# A nanobody on the surface of vitellogenin-6

This nanobody covers a patch of strands and flanking loops on vitellogenin-6, a yolk protein of Caenorhabditis elegans. The surface mixes acidic and basic side chains with valine, leucine and tyrosine.

Target sequence: ANCVVKSTKINTFDQVAYRNQFTPCYSVLAKDCGSEKSEPRFVVLMKKINEKKEWKNVKVVYGENEIEMYKTEEGLICRVNGEEIEYQPESEIEKKQYNIIWLNKNTLKFDSDDVTVQFDGVNARIHLSALYRNQQCGLCGHYDNEKETEFYDAENQENTIPKFAKSYLYKDSKCN

Starting nanobody: AVQLQASGGGFVQPGGSLRLSCAASGFTFDDYAMGWFRQAPGKEREFVSAIRSSGKFTYYAKSVQGRFTISRDNSKNTVYLQMNSLRAEDTATYYCAASKYAPVQEYEIYWYWGQGTQVTVSS

Co-folded model of the target and the binder:
Amino acid sequence: ANCVVKSTKINTFDQVAYRNQFTPCYSVLAKDCGSEKSEPRFVVLMKKINEKKEWKNVKVVYGENEIEMYKTEEGLICRVNGEEIEYQPESEIEKKQYNIIWLNKNTLKFDSDDVTVQFDGVNARIHLSALYRNQQCGLCGHYDNEKETEFYDAENQENTIPKFAKSYLYKDSKCN
Amino acid sequence: AVQLQASGGGFVQPGGSLRLSCAASGFTFDDYAMGWFRQAPGKEREFVSAIRSSGKFTYYAKSVQGRFTISRDNSKNTVYLQMNSLRAEDTATYYCAASKYAPVQEYEIYWYWGQGTQVTVSS
């Protein structure tokens, strides 16, 4: 199943479309909500990084690794645990648990057995395997084939779309 | 009220060691990742080390990798930073911080901060 995340629109894993606006604070797009809550197998985050452009920063937390992808004036940047990596196709296979793949100089893919994130600096496409049915939460919905529960918040309560979206927003004084 | 009380700083010669402690209260410590950040005069606050809530995953800035060790004792609500092989460039105010969130290597995700403890490494 795929979730498609654009600057103002999200189409969830269960094919529910709604409007959303990103802020300078991270929002949870997709997260392992079936494992121990303090140690999810993955968390996919997105925030806005330029108020005049629709540039975004995507963070993928996968096991012990924190992968960051974002747009700059010089192009698309990838960092793994704070260290920038250079474009090197196929060398990413040597990572034990995941690959980072440059589809082209402006599009990156984080690829793992659990989650795949494709990102071009503005929009993201997230793929989850069927193994995560009923085990994921976030702005991409719950992946449970039930549209009535799509907007249950991070506390698993039914909400309006604004309250649902706010429940997945990280608190940070910089994003007011 | 949430409090993070950092201690253990001081004056030390290059090559020496210090152990910082940060005692936490006012929140469920076991649910939080803990981080250490530092700020030298005239510089921006920078990431030093972090440990996730389970204690199983630790993170280090490249400049301290192999010299510093972070640990936590959830029974005492305390996080520690063992600093070995100290260098003059390690001189800074060290701040502990807490976050419910991952990722843990970024300043902006930390909601609660301690007052800091001064570490001075002088040749």
């Amino acid at each position: 199943a795929n979730c498609v995340v654009k600057s103002t629109k999200i189409n969830t894993f269960d094919q529910v479309a709604y409007r959303n606006q990103f802020t300078p604070c991270y929002s949870v797009l997709a997260k392992d909500c079936g494992s121990e809550k303090s140690e999810p197998r993955f968390v996919v985050l997105m925030k806005k990084i330029n108020e005049k452009k629709e540039w975004k920063n995507v963070k993928v937390v996968y096991g012990e690794n924190e992968i960051e992808m974002y747009k700059t004036e010089e192009g698309l940047i990838c960092r793994v645990n704070g260290e920038e990596i250079e474009y090197q196709p196929e060398s990413e296979i040597e990572k034990k648990q995941y690959n980072i793949i440059w589809l082209n100089k402006n599009t990156l893919k984080f690829d793992s057995d659990d989650v795949t994130v494709q990102f071009d600096g503005v929009n993201a496409r997230i793929h989850l395997s069927a193994l995560y049915r009923n085990q994921q939460c976030g702005l991409c919905g719950h992946y449970d084939n039930e549209k009535e529960t799509e907007f249950y918040d991070a506390e698993n309560q039914e909400n309006t779309i604004p309250k649902f979206a706010k429940s997945y927003l990280y608190k940070d004084s910089k994003c007011n | 009220a949430v409090q993070l009380q950092a201690s253990g700083g001081g004056f030390v010669q290059p090559g020496g060691s210090l152990r910082l402690s940060c005692a936490a209260s006012g929140f469920t410590f076991d649910d939080y990742a803990m981080g250490w950040f530092r700020q030298a005069p005239g510089k921006e606050r920078e990431f030093v080390s972090a440990i996730r809530s389970s204690g199983k995953f630790t993170y280090y800035a490249k400049s301290v990798q192999g010299r510093f060790t972070i640990s936590r004792d959830n029974s005492k609500n305390t996080v520690y930073l063992q600093m070995n092989s100290l260098r003059a460039e390690d001189t800074a105010t060290y701040y502990c911080a807490a976050s419910k969130y991952a990722p843990v290597q970024e300043y902006e995700i930390y909601w609660y901060w301690g007052q800091g403890t001064q570490v001075t490494v002088s040749s």

All structures and binding effects here are computed, and it would take experiments to confirm them. Each candidate is built from and compared with the reference, the best design so far. Residues are numbered sequentially along each chain, not by an antibody scheme.

## The CDR3 loop and its flank

What does Tyr107Glu/Trp111Lys do to the starting design?

Prediction: binding is greatly reduced. The binder's Trp111 originally rests against target Lys171 and Asp172, while Tyr107 has no lasting partner. The candidate cannot be placed reliably on the target, so contacts cannot show which swap matters.

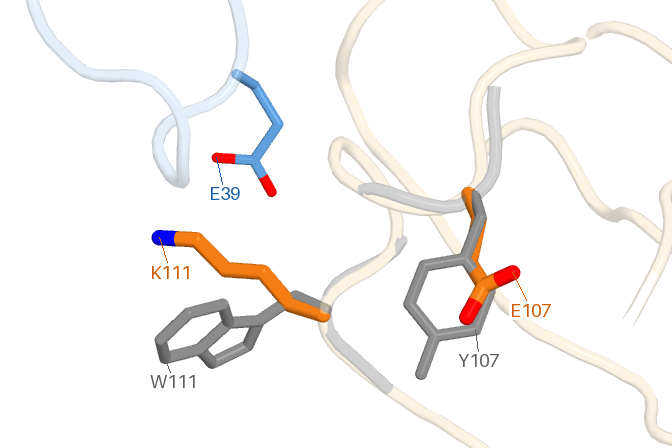
Tyr107Glu/Trp111Lys with the old binder overlaid on the new pose, old side chains in gray, new ones in orange and target Glu39 in blue. Only one of the repeated predictions is pictured each time, with dashes for its possible hydrogen bonds; some don't hold up in repeat predictions, and the text doesn't count them.

How does Glu108Gln/Trp111Glu compare?

Prediction: this pair also sharply reduces binding. The binder's Glu108 only grazes target Asp172 in the reference, and the candidate's position is uncertain. A glutamate at 111 might repel Asp172, though this pair cannot establish that.

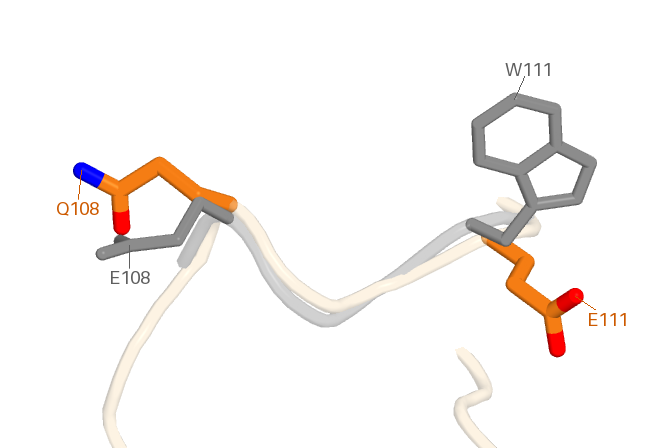
Glu108Gln/Trp111Glu, with the old binder overlaid on the new pose.

What about Gln105Arg/Trp111Gln?

Prediction: binding is slightly improved, making this the reference. The binder's Gln105 hydrogen-bonds to target Glu66 and Asn81; Arg105 still lies against both and bonds to the Asn81 backbone. Gln111 merely brushes target Lys171, so a large ring seems dispensable there. Arginine may suit the acidic surroundings, but neither swap is tested alone.

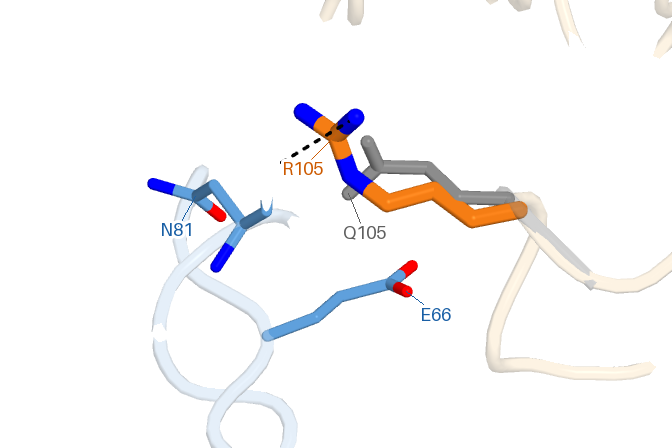
Gln105Arg beside target Glu66 and Asn81.

What happens with Arg105His?

Prediction: binding is essentially unchanged, and Arg105 stays. Histidine gives up target Asn81 but hydrogen-bonds to Lys59 and Glu66. One set of polar contacts apparently substitutes for another.

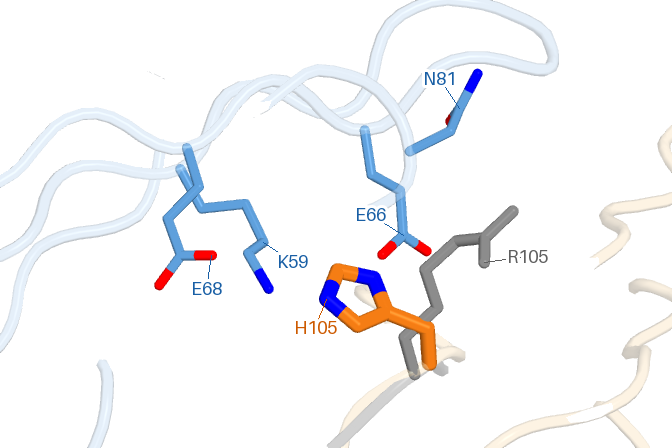
Arg105His among target Lys59, Glu66, Glu68 and Asn81.

How does the loop respond to Pro103Arg?

Prediction: a large reduction in binding. The binder's Pro103 nestles against target Leu45, Lys59 and Tyr170, whereas the arginine candidate has no dependable placement. Losing proline's rigidity, or bringing a long positive side chain near Lys59, could be responsible.

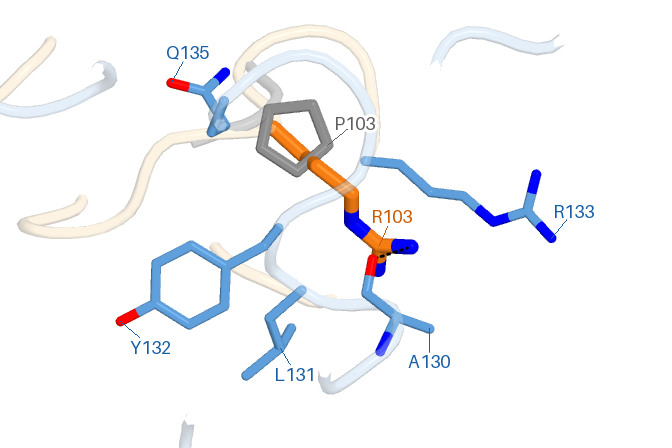
Pro103Arg, overlaid in the new pose, with target Ala130, Leu131, Tyr132, Arg133 and Gln135.

What follows from Arg105Gln/Gln111Glu?

Prediction: binding is strongly reduced. No trustworthy arrangement replaces the reference's contacts with target Glu66, Asn81 and Lys171. This candidate differs from the starting design only by Trp111Glu, and the start is only slightly behind the reference. That points to Glu111, perhaps through repulsion from target Asp172.

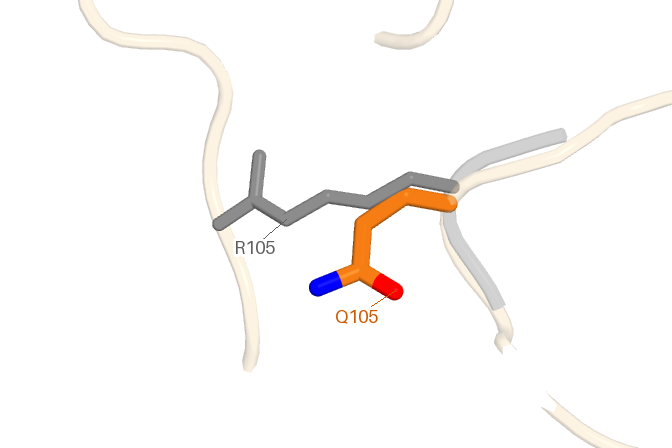
Arg105Gln, with the old binder overlaid on the new pose.

## CDR2 and CDR3 around target Glu64 and Glu66

Where does Tyr59Trp/Arg105Gln rank?

Prediction: far below the reference, with binding much reduced. The binder's Tyr59 hydrogen-bonds to the backbone of target Gly63 and leans on Glu64. Tryptophan is bulkier and lacks the hydroxyl, so it may fit poorly, but Arg105 is also gone and the new pose is unreliable.

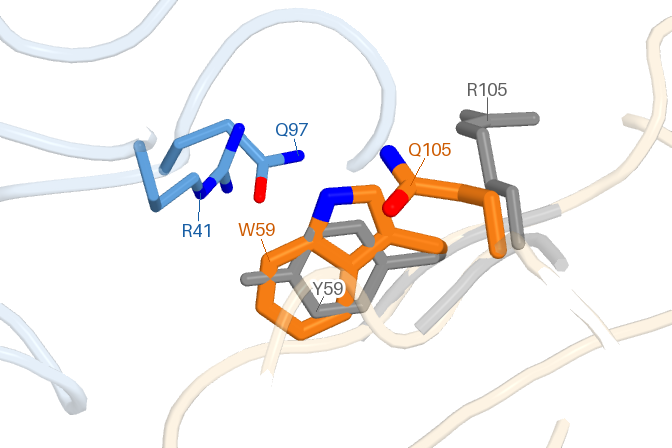
Tyr59Trp/Arg105Gln, overlaid in the new pose, with target Arg41 and Gln97.

And Ser53His/Arg105Gln?

Prediction: binding is again greatly reduced. The binder's Ser53 has no consistent partner in this reference, and the candidate finds no clear position, so contacts leave the result unexplained. Histidine might crowd the loop, or losing Arg105 might be costly once Trp111 is absent.

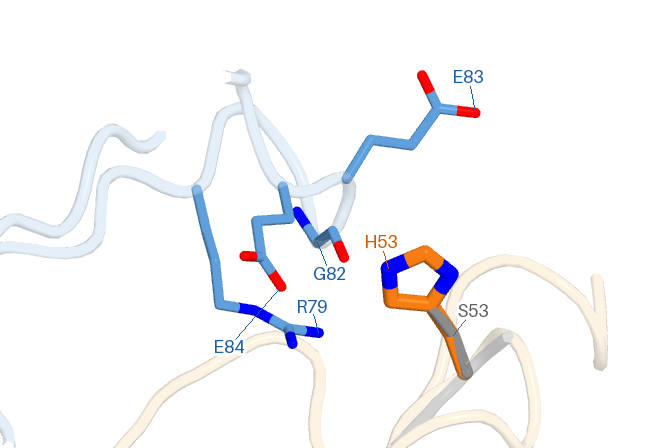
Ser53His, overlaid in the new pose, with target Arg79, Gly82, Glu83 and Glu84.

What is the effect of Val104Met?

Prediction: binding is improved, and Met104 joins the reference. Both residues make the same backbone hydrogen bond to target Glu66, so the direct contact does not explain the gain. Elsewhere, the backbones of binder Ser54 and Thr58 gain bonds to target Glu39 and Glu64, respectively, while some packing is lost. Methionine may subtly change how the loops sit.

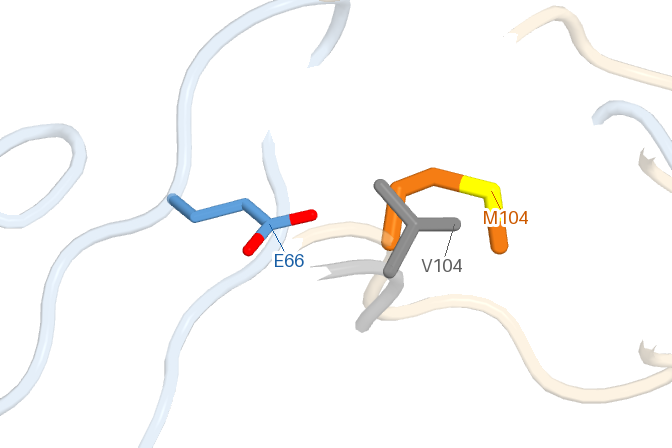
Val104Met next to target Glu66.

## Target Tyr170 and the neighboring strands

How does Tyr101Ile/Ile109Asn fare?

Prediction: these swaps reduce binding severely. The binder's Tyr101 lies against target Tyr170 and Lys171 and hydrogen-bonds to the latter's backbone, while Ile109 hardly reaches target Asp172. Losing the tyrosine's ring and hydroxyl is the likelier cause, but the swaps are not separated and the new contacts are uncertain.

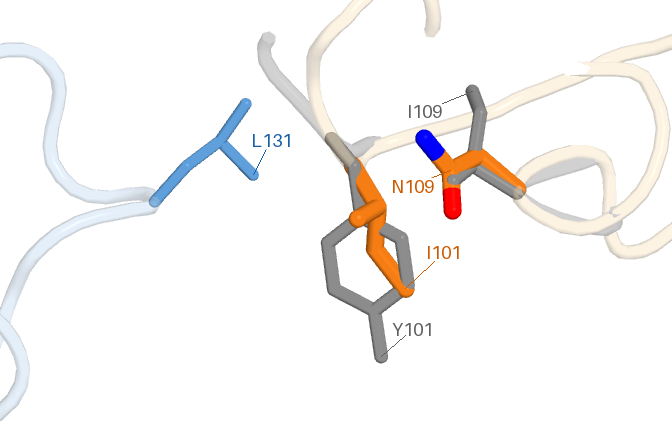
Tyr101Ile/Ile109Asn, overlaid in the new pose, with target Leu131.

What comes of Phe57Tyr/Ala102Trp?

Prediction: binding is greatly improved, and both swaps enter the reference. The binder's Ala102 touches target Val43; Trp102 spreads across Lys31, Pro40, Val43 and Val61 and keeps the backbone hydrogen bond to Tyr170. Binder Arg105 also gains a salt bridge with target Glu66.

Tyr57 sits against target Gly63 and Glu64 just as phenylalanine does. Tryptophan covering a largely nonpolar patch is therefore a plausible explanation, although the gain belongs to the pair.

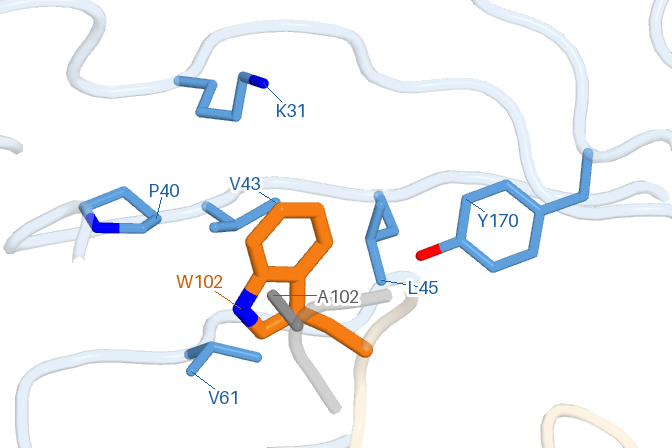
Ala102Trp among target Lys31, Pro40, Val43, Leu45, Val61 and Tyr170.

What does Thr58His/Trp102Ile change?

Prediction: binding is slightly reduced, so the reference stands. His58 preserves threonine's hydrogen bonds to target Glu64. Ile102 keeps target Pro40, Val43, Val61 and the bond to Tyr170, but loses Lys31. A smaller hydrophobic side chain seems able to do much of tryptophan's job.

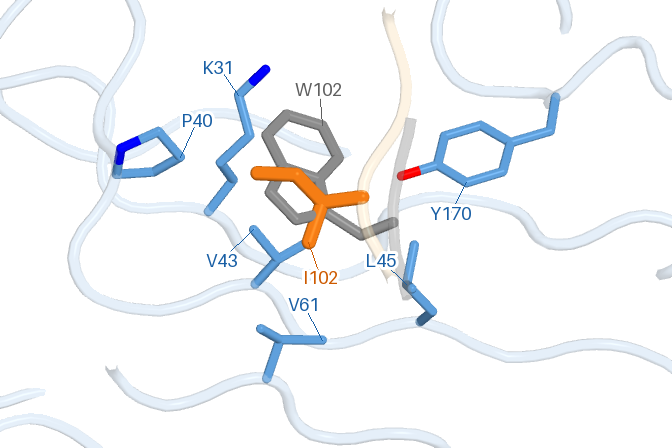
Trp102Ile among target Lys31, Pro40, Val43, Leu45, Val61 and Tyr170.

How about Pro103Leu/Ile109Tyr?

Prediction: reduced binding. Leu103 retains proline's contacts with target Tyr26, Lys59 and Glu66 and adds Tyr170. Tyr109 extends from target Tyr170 to Tyr26 and Asp172. However, binder Ser53 and Ser54 lose hydrogen bonds to target Ser38 and Glu39. Extra bulk, or the loss of proline's stiffness, may disturb the fit elsewhere.

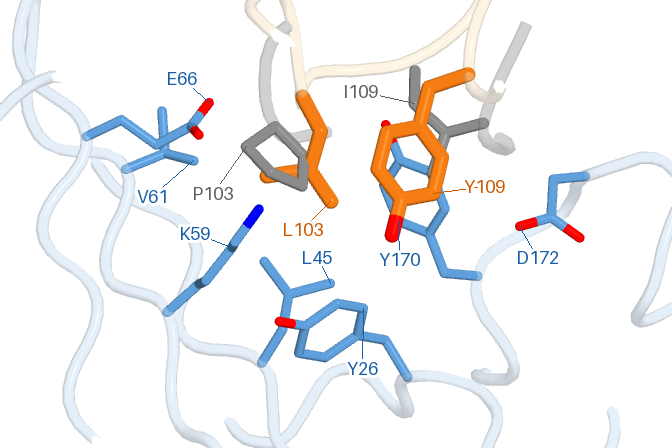
Pro103Leu/Ile109Tyr with target residues including Tyr26, Lys59, Glu66, Tyr170 and Asp172.

## CDR2 beside target Ser38 and Glu39

What results from Arg52Pro/Tyr57Phe?

Prediction: binding is greatly reduced. The binder's Arg52 only skims target Ser38 and Glu39, and Pro52 makes no persistent contact. Phe57 keeps target Gly63 and Glu64. Binder Ser53 and Ser54 lose hydrogen bonds to Ser38 and Glu39, suggesting that proline distorts CDR2, though losing the Tyr57 hydroxyl could contribute.

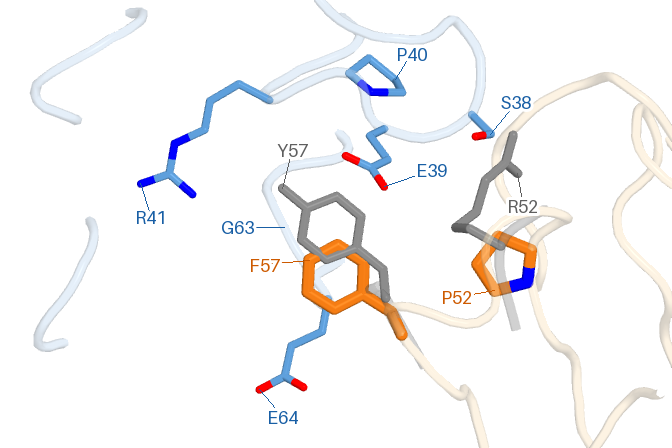
Arg52Pro/Tyr57Phe with target Ser38, Glu39, Pro40, Arg41, Gly63 and Glu64.

## The whole interface

The top-ranked design carries Phe57Tyr/Ala102Trp/Val104Met/Gln105Arg/Trp111Gln. Its predicted binding is greatly improved over the start, and its interface is modelled with confidence.

Best sequence: AVQLQASGGGFVQPGGSLRLSCAASGFTFDDYAMGWFRQAPGKEREFVSAIRSSGKYTYYAKSVQGRFTISRDNSKNTVYLQMNSLRAEDTATYYCAASKYWPMREYEIYQYWGQGTQVTVSS

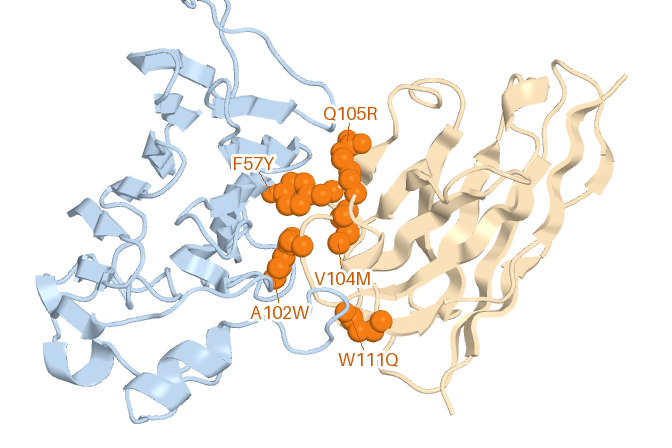
The whole complex, with the target pale blue, the binder pale orange and side chains that differ from the start as orange spheres.

In CDR3, the predictions favor a large hydrophobic residue at 102 over target Pro40, Val43 and Val61, flanked by binder Tyr101 and Pro103. Methionine is preferred to valine at 104, and either arginine or histidine suits 105, beside target Glu66. Binder Glu106, never varied, pairs with target Lys59 and Tyr26.

In CDR2, the favored design has small polar residues at 53 and 54 for target Ser38 and Glu39, and tyrosines at 57 and 59 along target Gly63 and Glu64. The predictions argue against arginine at 103 and glutamate at 111. With less certainty, because the swaps come in pairs, they also discourage proline at 52, extra bulk at 53 or 59, and replacing Tyr101.